This binder is a three-helix miniprotein of 71 residues, aimed at the zeta subunit of the coatomer complex from Cryptosporidium, part of the coat on vesicles that carry cargo inside the cell. The structures and the verdicts on binding here all come from computed prediction; nothing has been measured.

The target sequence, possibly one domain of the protein, is: MFDSIVGCILLDTDGNRIASRYYGNLENIGLADHAAQRQFEDQLHSKGQKLSGKTEAEALFVGEMLCLVRFAGDFSIYIVSSPSENELILFDVLNCIYNSLSIIIPGQLSKKGLFESLDTVHLIFDEVTDSSGILFETEAGAVCQRAQMQGSKALENTAFNQAFASAKENIMRGFL

The starting design is: SIMEKYEALKPELEAEAIRKLRARGLDPEKLSPKEMNFYQYLQLREFFRRVPPEDREEVKELIREWRRRNR

The two are predicted to dock like this:
Amino acid sequence: MFDSIVGCILLDTDGNRIASRYYGNLENIGLADHAAQRQFEDQLHSKGQKLSGKTEAEALFVGEMLCLVRFAGDFSIYIVSSPSENELILFDVLNCIYNSLSIIIPGQLSKKGLFESLDTVHLIFDEVTDSSGILFETEAGAVCQRAQMQGSKALENTAFNQAFASAKENIMRGFL
Amino acid sequence: SIMEKYEALKPELEAEAIRKLRARGLDPEKLSPKEMNFYQYLQLREFFRRVPPEDREEVKELIREWRRRNR
């Protein structure tokens, strides 16, 4: 069983990992160890490269996972998600990551630029998704601003959430 | 409270989400279930963008809960 977003992955043109973030219960989906992830990323590359002529993000399935890909010259961006996830939301996430990288990486967006800024790349991933794979921010300017401010952040106080569960229920009911 | 802040902003959140749907060629009066889910996402995204920094962790948790229910 997986949550919404399973992973954010940057691969070079040979299919080698530049950067990645995986989320959720990876044991349940067979992605808990590095060998499983490498094999999955090989499948992503193999299928994704068939779309390499496209200038916009494209959707594909790898196994039972819904994936989106966007090509950026000498690397590609993959968003991997549960098969039931809303691809409209996933396109928004992918565009946010692409635009954020374009703002932060000097010059043309490139594999070399990514390697020189890997810490910032991972902070961008963390601003757009979290450990549960849920999307929080999709405005690239705001993402970059927060990523720069949280480079050495203090404690995350996510445990505060229990006390307002009833208010959350009312808000969520209204949205449904 | 965060509920009061949400209710105060709701008309603006809806207006912004409608504008974004139309910019993508979607008809706000004829949304499929997937498009309705996206409409709700756009409202929550705009709410998160507008809250002051001290409220952002609380709103993130509301978005996490919304996503768990609407998967």

The starting design lays helices 2 and 3 across a patch built from two target helices and the loops beside them. Helix 2 supplies most of the contacts. K34 pairs its charge with the target's E87 and lies along N86, E87 and L88, while its backbone hydrogen-bonds to N86. N37 also hydrogen-bonds to N86, F38 rests on L88 and I89, and Y41 covers I89, D92 and L135. R45 forms a salt bridge with D92, F48 sits on F136, and R49 lies against E139. On helix 3, K60 leans on F136, R64 pairs with D130, and R67 pairs with E85, while R56 sits near R146, a residue of the same charge. From helix 1, R24 reaches D92, and at the far end R71 hydrogen-bonds to the backbone of F2. This is the first incumbent.

The first candidate carries E58->Q, on helix 3, where the glutamate has no lasting contact with the target. Binding to the target under E58->Q is predicted to be preserved, at about the incumbent's level. Q58 now touches the target's F160 and F164. Trading a charge for a neutral side chain of similar size probably costs little where the charge had no partner. The incumbent stays.

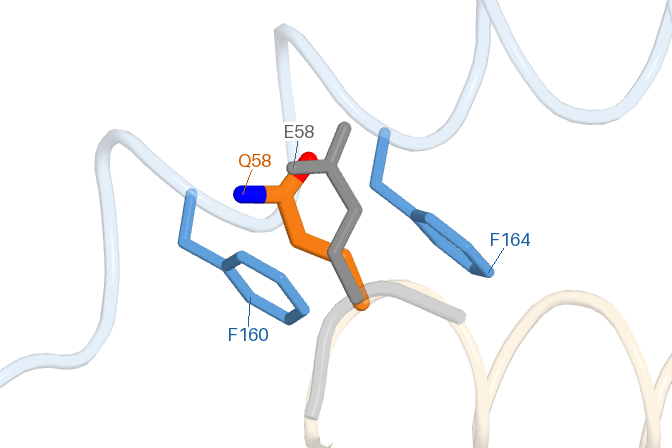
Close-up of E58->Q, with target residues F160 and F164; the old side chain is gray, the new one orange and the target's residues blue. These views use one predicted model apiece and draw its polar contacts as dashes; some don't hold up in repeat predictions, and the text doesn't count them.

The next candidate combines K34->L on helix 2 with R56->P on helix 3. K34 holds the salt bridge with E87 and the contacts with N86 and L88; R56 sits near the like-charged R146. The pair is a large loss for binding, by prediction. The model does not settle on a placement for this variant, so there are no new contacts to read. Leucine cannot pair with E87, and proline fits poorly inside a helix, so either could be harmful; the pair does not say which. The incumbent stays.

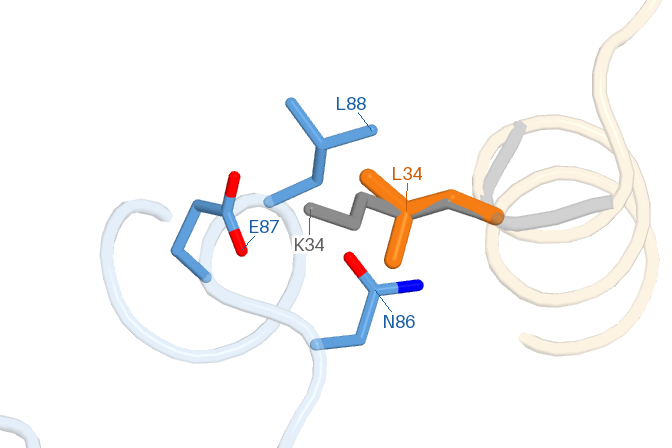
Close-up of K34->L, laid onto the earlier design's pose, with target residues N86, E87 and L88.

Two helix 2 mutations come next, Y41->W and R45->S. Y41 lies against I89, D92 and L135 and hydrogen-bonds to D92 and T138; R45 pairs with D92 and also hydrogen-bonds to T138. Think of Y41->W with R45->S as a predicted upgrade to binding, and a plain one. The binder shifts on the target. W41 now covers I89, L135, F136 and T138, and S45 hydrogen-bonds to the backbone of F136. Nearby, F48 reaches R146, while R49 pairs with E137 and touches A142. Tryptophan's larger aromatic surface may help on this greasy patch, but the two mutations cannot be separated. This candidate becomes the incumbent.

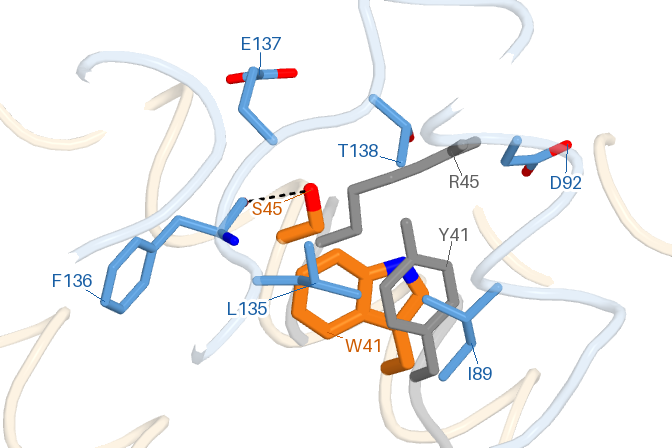
Close-up of Y41->W and R45->S, with target residues I89, D92, L135, F136, E137 and T138.

From this new base, K34->F is paired with W41->L. K34 still has its salt bridge with E87, and W41 spans I89, L135, F136 and T138. With K34->F and W41->L in place, the binder is predicted to underperform the incumbent by a wide margin. F34 keeps the backbone hydrogen bond to N86 and its contact with L88, but has no charge for E87. L41 touches N86, I89 and F136, giving up L135 and T138. F48 also loses its hold on F136 and R146. The lost charge pair and the smaller side chain at 41 are both plausible causes, and they arrive together. The incumbent stays.

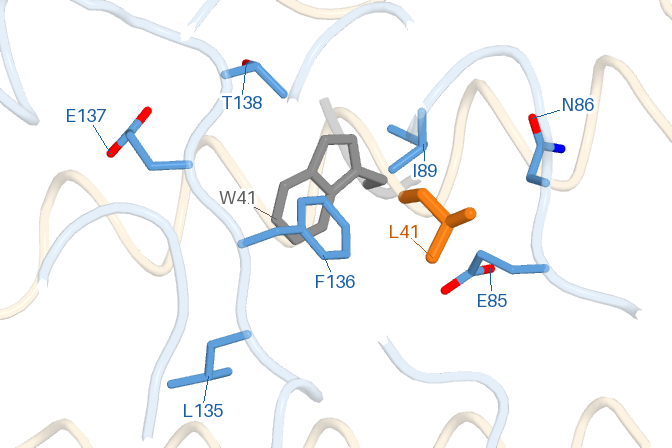
Close-up of W41->L, with target residues E85, N86, I89, L135, F136, E137 and T138.

F38->D tests the middle of helix 2. In the incumbent, F38 rests on L88, I89 and D92. Following F38->D, the complex with the target is predicted to be far less stable. No dependable placement emerges, so the new contacts are unknown. The likely reason is that a small, negatively charged side chain is a poor match for L88 and I89, and would sit near the like-charged D92. The incumbent stays.

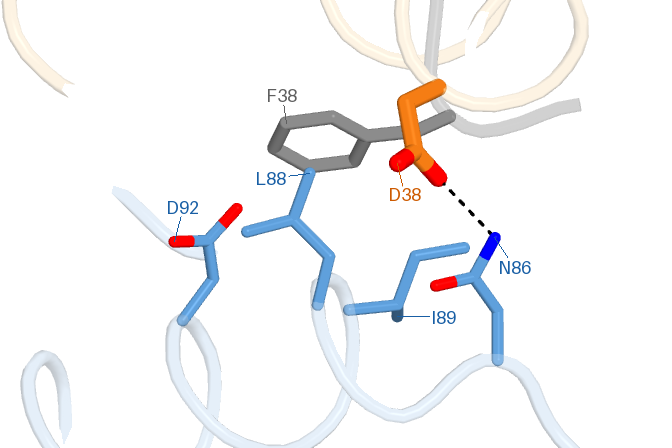
Close-up of F38->D, with target residues N86, L88, I89 and D92.

On helix 3, K60->E replaces a lysine that leans on F136. For the K60->E variant, the predicted strength of binding shrinks, though not drastically. E60 still leans on F136, so that contact does not explain the drop. Around it, F48 and R56 lose touch with R146, and R49 with A142, while F48 gains E137. A plausible cause is the reversed charge, since this side of the target carries the acidic residues D130 and E137. The incumbent stays.

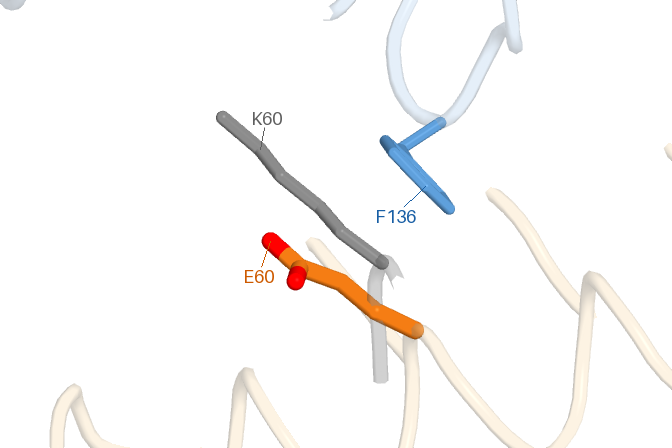
Close-up of K60->E, with target residue F136.

R24->Y on helix 1 now comes with R68->L on helix 3. R24 forms a salt bridge with D92; R68 has no steady partner on the target. Binding to the target under R24->Y and R68->L is predicted to be preserved, roughly level with the incumbent. Y24 lies on F91 and D92 and hydrogen-bonds to D92 and N95, while L68 touches F2. Contacts from F48 and R56 to R146, and from R67 to I134, disappear. The tyrosine's new contacts may offset the lost salt bridge, though the pair only shows a balanced total. The incumbent stays.

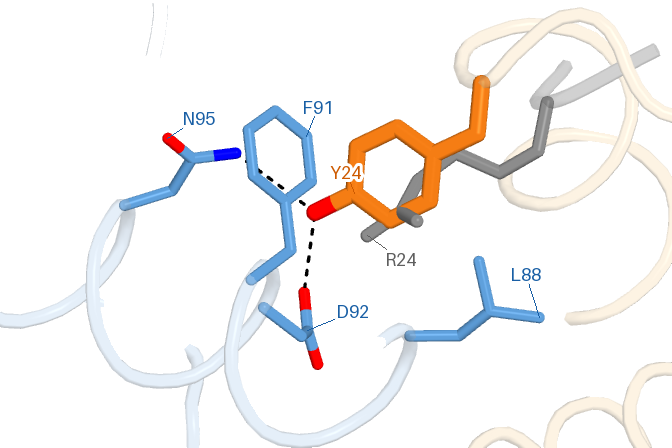
Close-up of R24->Y, with target residues L88, F91, D92 and N95.

K34->Y changes the helix 2 lysine by itself. K34 has its salt bridge with E87, its contacts along N86, E87 and L88, and its backbone hydrogen bond to N86. K34->Y is a predicted loss for binding, of moderate size. Y34 keeps the backbone bond, rests on N86 and L88, and adds side-chain hydrogen bonds to N86 and to the backbone of E87 and L88. The longer list of hydrogen bonds evidently does not compensate; the missing positive charge opposite E87 is the likely reason. The incumbent stays.

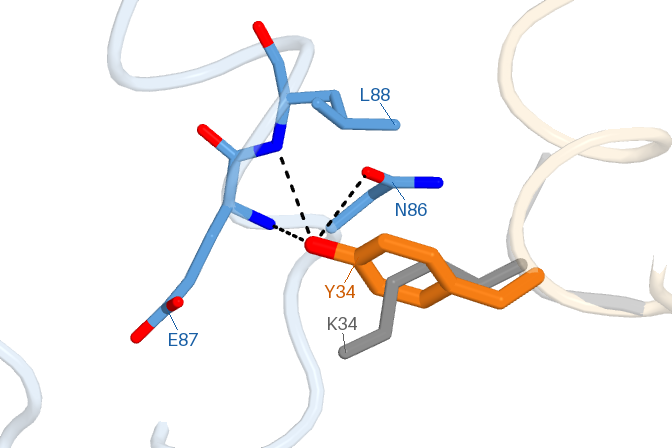
Close-up of K34->Y, with target residues N86, E87 and L88.

Helix 3 next takes R56->N and R67->L together. R56 lies against R146 despite their like charges, and R67 pairs with E85 while resting on I134. Think of R56->N with R67->L as a predicted downgrade to binding, and a large one. N56 has no steady contact, L67 keeps only I134, and S45 loses its hydrogen bond to the backbone of F136. Losing the charge pair with E85 probably contributes, but the share belonging to each mutation is unknown. The incumbent stays.

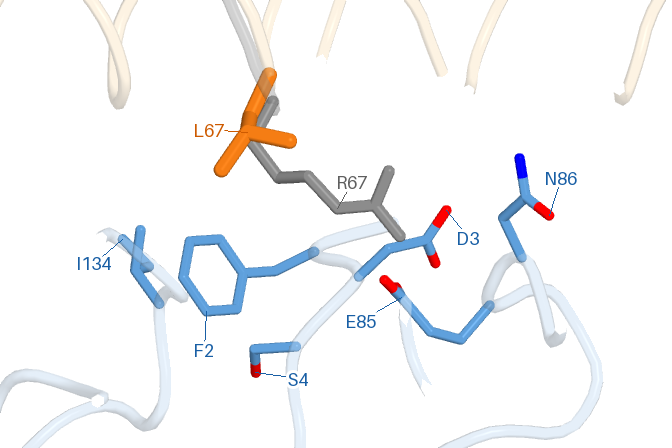
Close-up of R67->L, with target residues F2, D3, S4, E85, N86 and I134.

Two histidines follow, R24->H and K34->H. R24 pairs with D92, and K34 with E87. With R24->H and K34->H in place, the binder is predicted to match the incumbent, near enough. H24 hydrogen-bonds to D92 and lies against it. H34 keeps the backbone bond to N86, rests on N86 and L88, and hydrogen-bonds to N86 and E87 through its side chain. F38 loses D92. Histidine is polar and can carry a positive charge, which may be why both acidic partners stay engaged. The incumbent stays.

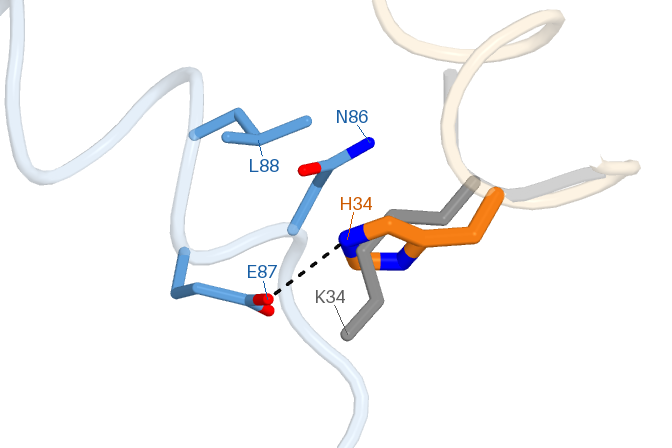
Close-up of K34->H, with target residues N86, E87 and L88.

R56->D and K60->H are tried together on helix 3. R56 touches R146, and K60 leans on F136. Following R56->D and K60->H, the complex with the target is predicted to be far less stable. The model gives no trustworthy placement, so the contacts cannot explain the fall. On paper D56 could attract R146, yet any such benefit does not show in the combined result. The incumbent stays.

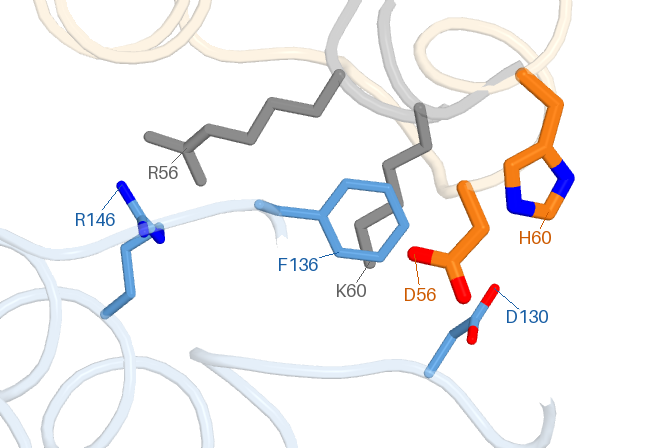
Close-up of R56->D and K60->H, laid onto the earlier design's pose, with target residues D130, F136 and R146.

Another pair joins F38->I on helix 2 to R67->F on helix 3. F38 covers L88, I89 and D92; R67 pairs with E85 and rests on I134. For the F38->I and R67->F variant, the predicted strength of binding shrinks severely. Again the binder has no reliable position in the model. Phenylalanine cannot pair with E85, which may matter, but the pair leaves open how much F38->I adds. The incumbent stays.

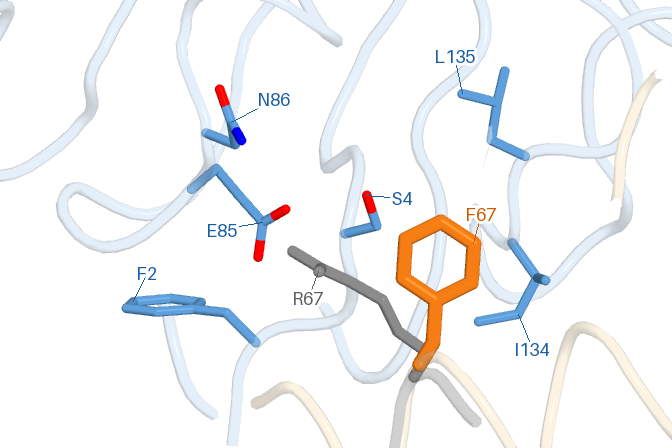
Close-up of R67->F, with target residues F2, S4, E85, N86, I134 and L135.

F48->Y, on helix 2, adds a hydroxyl group to a ring that touches F136 and R146. Binding to the target under F48->Y is predicted to be improved, by a plain step. Y48 stays on F136 but loses R146, and R56 loses R146 too. The listed contacts therefore do not explain the gain. One possibility is that tyrosine keeps the aromatic surface while being more comfortable in a partly polar setting. This candidate becomes the incumbent.

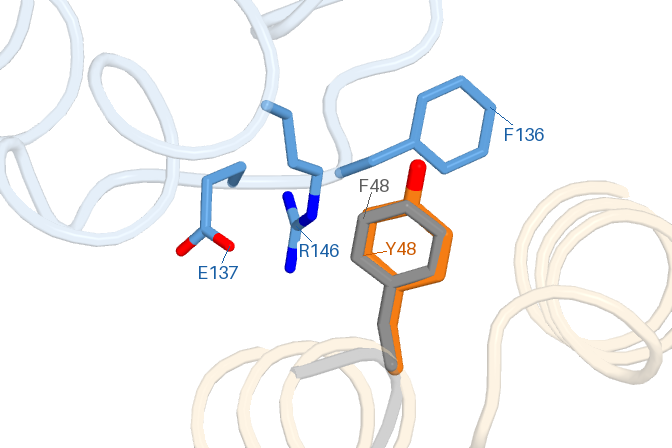
Close-up of F48->Y, with target residues F136, E137 and R146.

A23->K places a charged side chain on helix 1, where the alanine has no steady contact with the target. A23->K is predicted to be binding-neutral, or close to it. K23 finds no steady partner either, which fits the flat result. The incumbent stays.

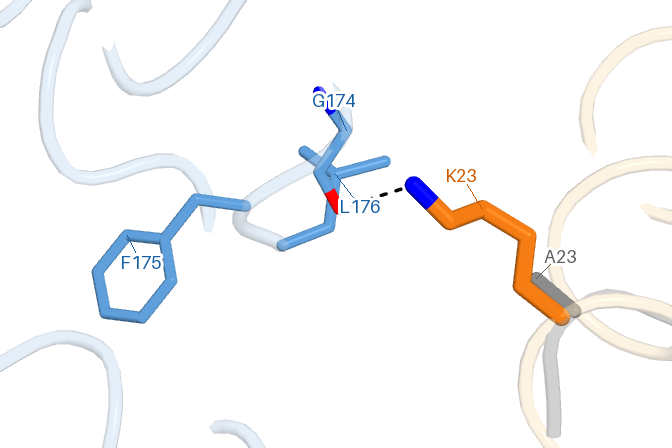
Close-up of A23->K, with target residues G174, F175 and L176.

F38->I now appears alone, replacing the ring that covers L88, I89 and D92. Think of F38->I as a downgrade to binding, predicted to be large. I38 still touches L88 and I89 but no longer D92, and K34 loses its contact with L88. Isoleucine is greasy but smaller and not aromatic, so the site probably needs the breadth of the ring as well as its hydrophobic character. The incumbent stays.

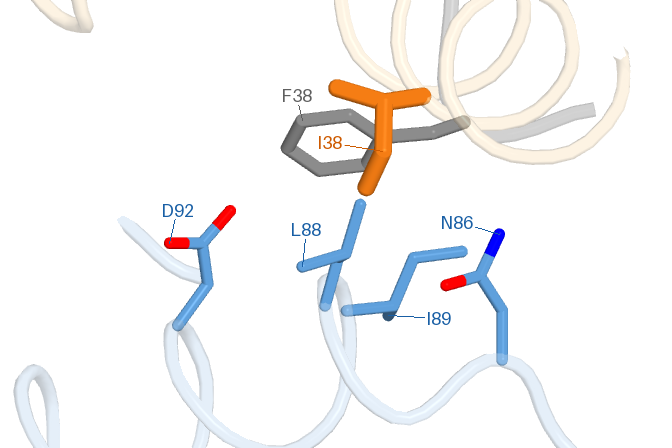
Close-up of F38->I, with target residues N86, L88, I89 and D92.

Y48->R on helix 2 is joined by R68->A on helix 3. Y48 rests on F136; R68 has no steady contact. With Y48->R and R68->A in place, the binder is predicted to underperform the incumbent, by a plain margin. R48 still rests on F136 but now sits near the like-charged R146, while A68 touches nothing steadily. Repulsion between the two arginines is the likelier cause, though the pair does not prove it. The incumbent stays.

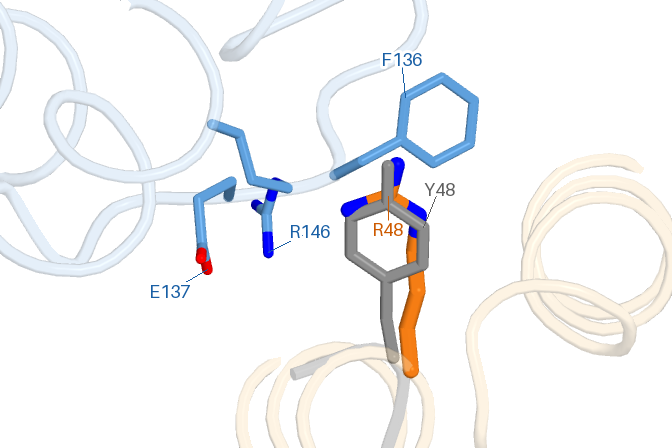
Close-up of Y48->R, with target residues F136, E137 and R146.

K34->R on helix 2 comes with K60->Y on helix 3. K34 pairs with E87 and lies along N86, E87 and L88; K60 leans on F136. Following K34->R and K60->Y, the complex with the target is predicted to be far less stable. R34 keeps the salt bridge and the backbone bond but loses L88. Y60 rests on D130 and F136 and hydrogen-bonds to D130. The binder shifts, R64 loses its salt bridge with D130, and R49 loses A142. The broken R64 pair may be part of the cost, but the blame cannot be divided. The incumbent stays.

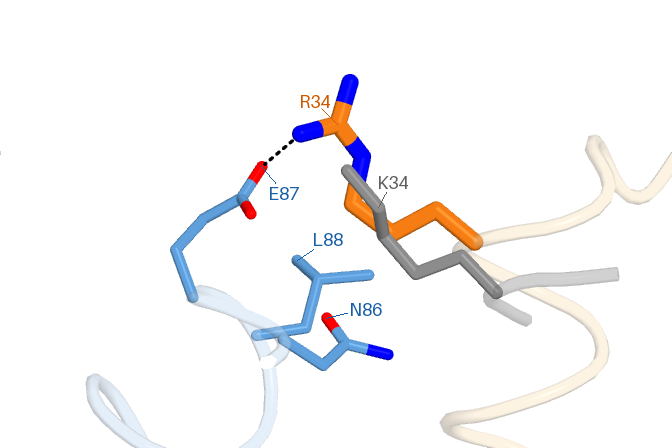
Close-up of K34->R, with target residues N86, E87 and L88.

The best design overall is therefore the one carrying Y41->W, R45->S and F48->Y, predicted to bind far better than the start: SIMEKYEALKPELEAEAIRKLRARGLDPEKLSPKEMNFYQWLQLSEFYRRVPPEDREEVKELIREWRRRNR

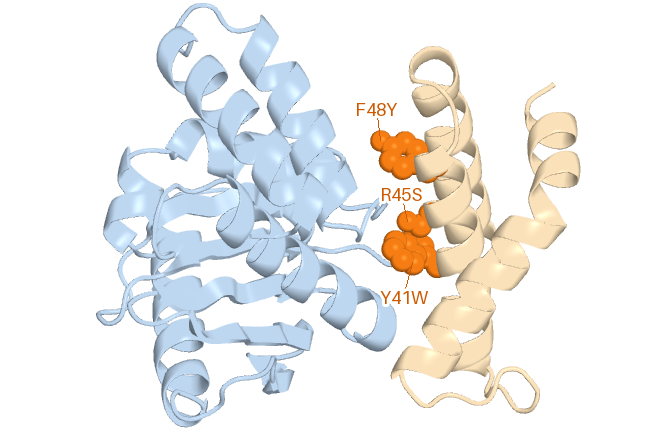
The whole final complex, with the target pale blue, the binder pale orange and the side chains that differ from the start shown as orange spheres.

What the predictions favor for this target is an aromatic stripe along helix 2, framed by positive charge. Position 38 carries the clearest lesson: keep phenylalanine over L88 and I89, since isoleucine alone and aspartate alone both cost a great deal. At 41, a broad aromatic is favored over I89, L135 and F136; tryptophan rose together with S45, and leucine fell together with F34, so neither result is clean. At 48, tyrosine on F136 is favored over phenylalanine, and arginine near R146 looks unwise.

Around that stripe, the target's acidic residues call for basic partners. Lysine at 34 suits E87: tyrosine alone is worse, histidine is tolerated alongside H24, and arginine's poor showing is tangled up with Y60. At 60, keep lysine and avoid glutamate; histidine and tyrosine fell only in pairs. At 67, arginine facing E85 is the safer choice, though leucine and phenylalanine were never tried alone. R64, facing D130, was never changed. Position 24 is more forgiving, provided the side chain can still engage D92.

R56 is the puzzle. It sits near a like charge, yet proline, asparagine and aspartate there all came with large losses, each beside another mutation, so keeping arginine is the cautious choice. Positions 23 and 58, away from the main contacts, appear free to vary but offer little predicted gain.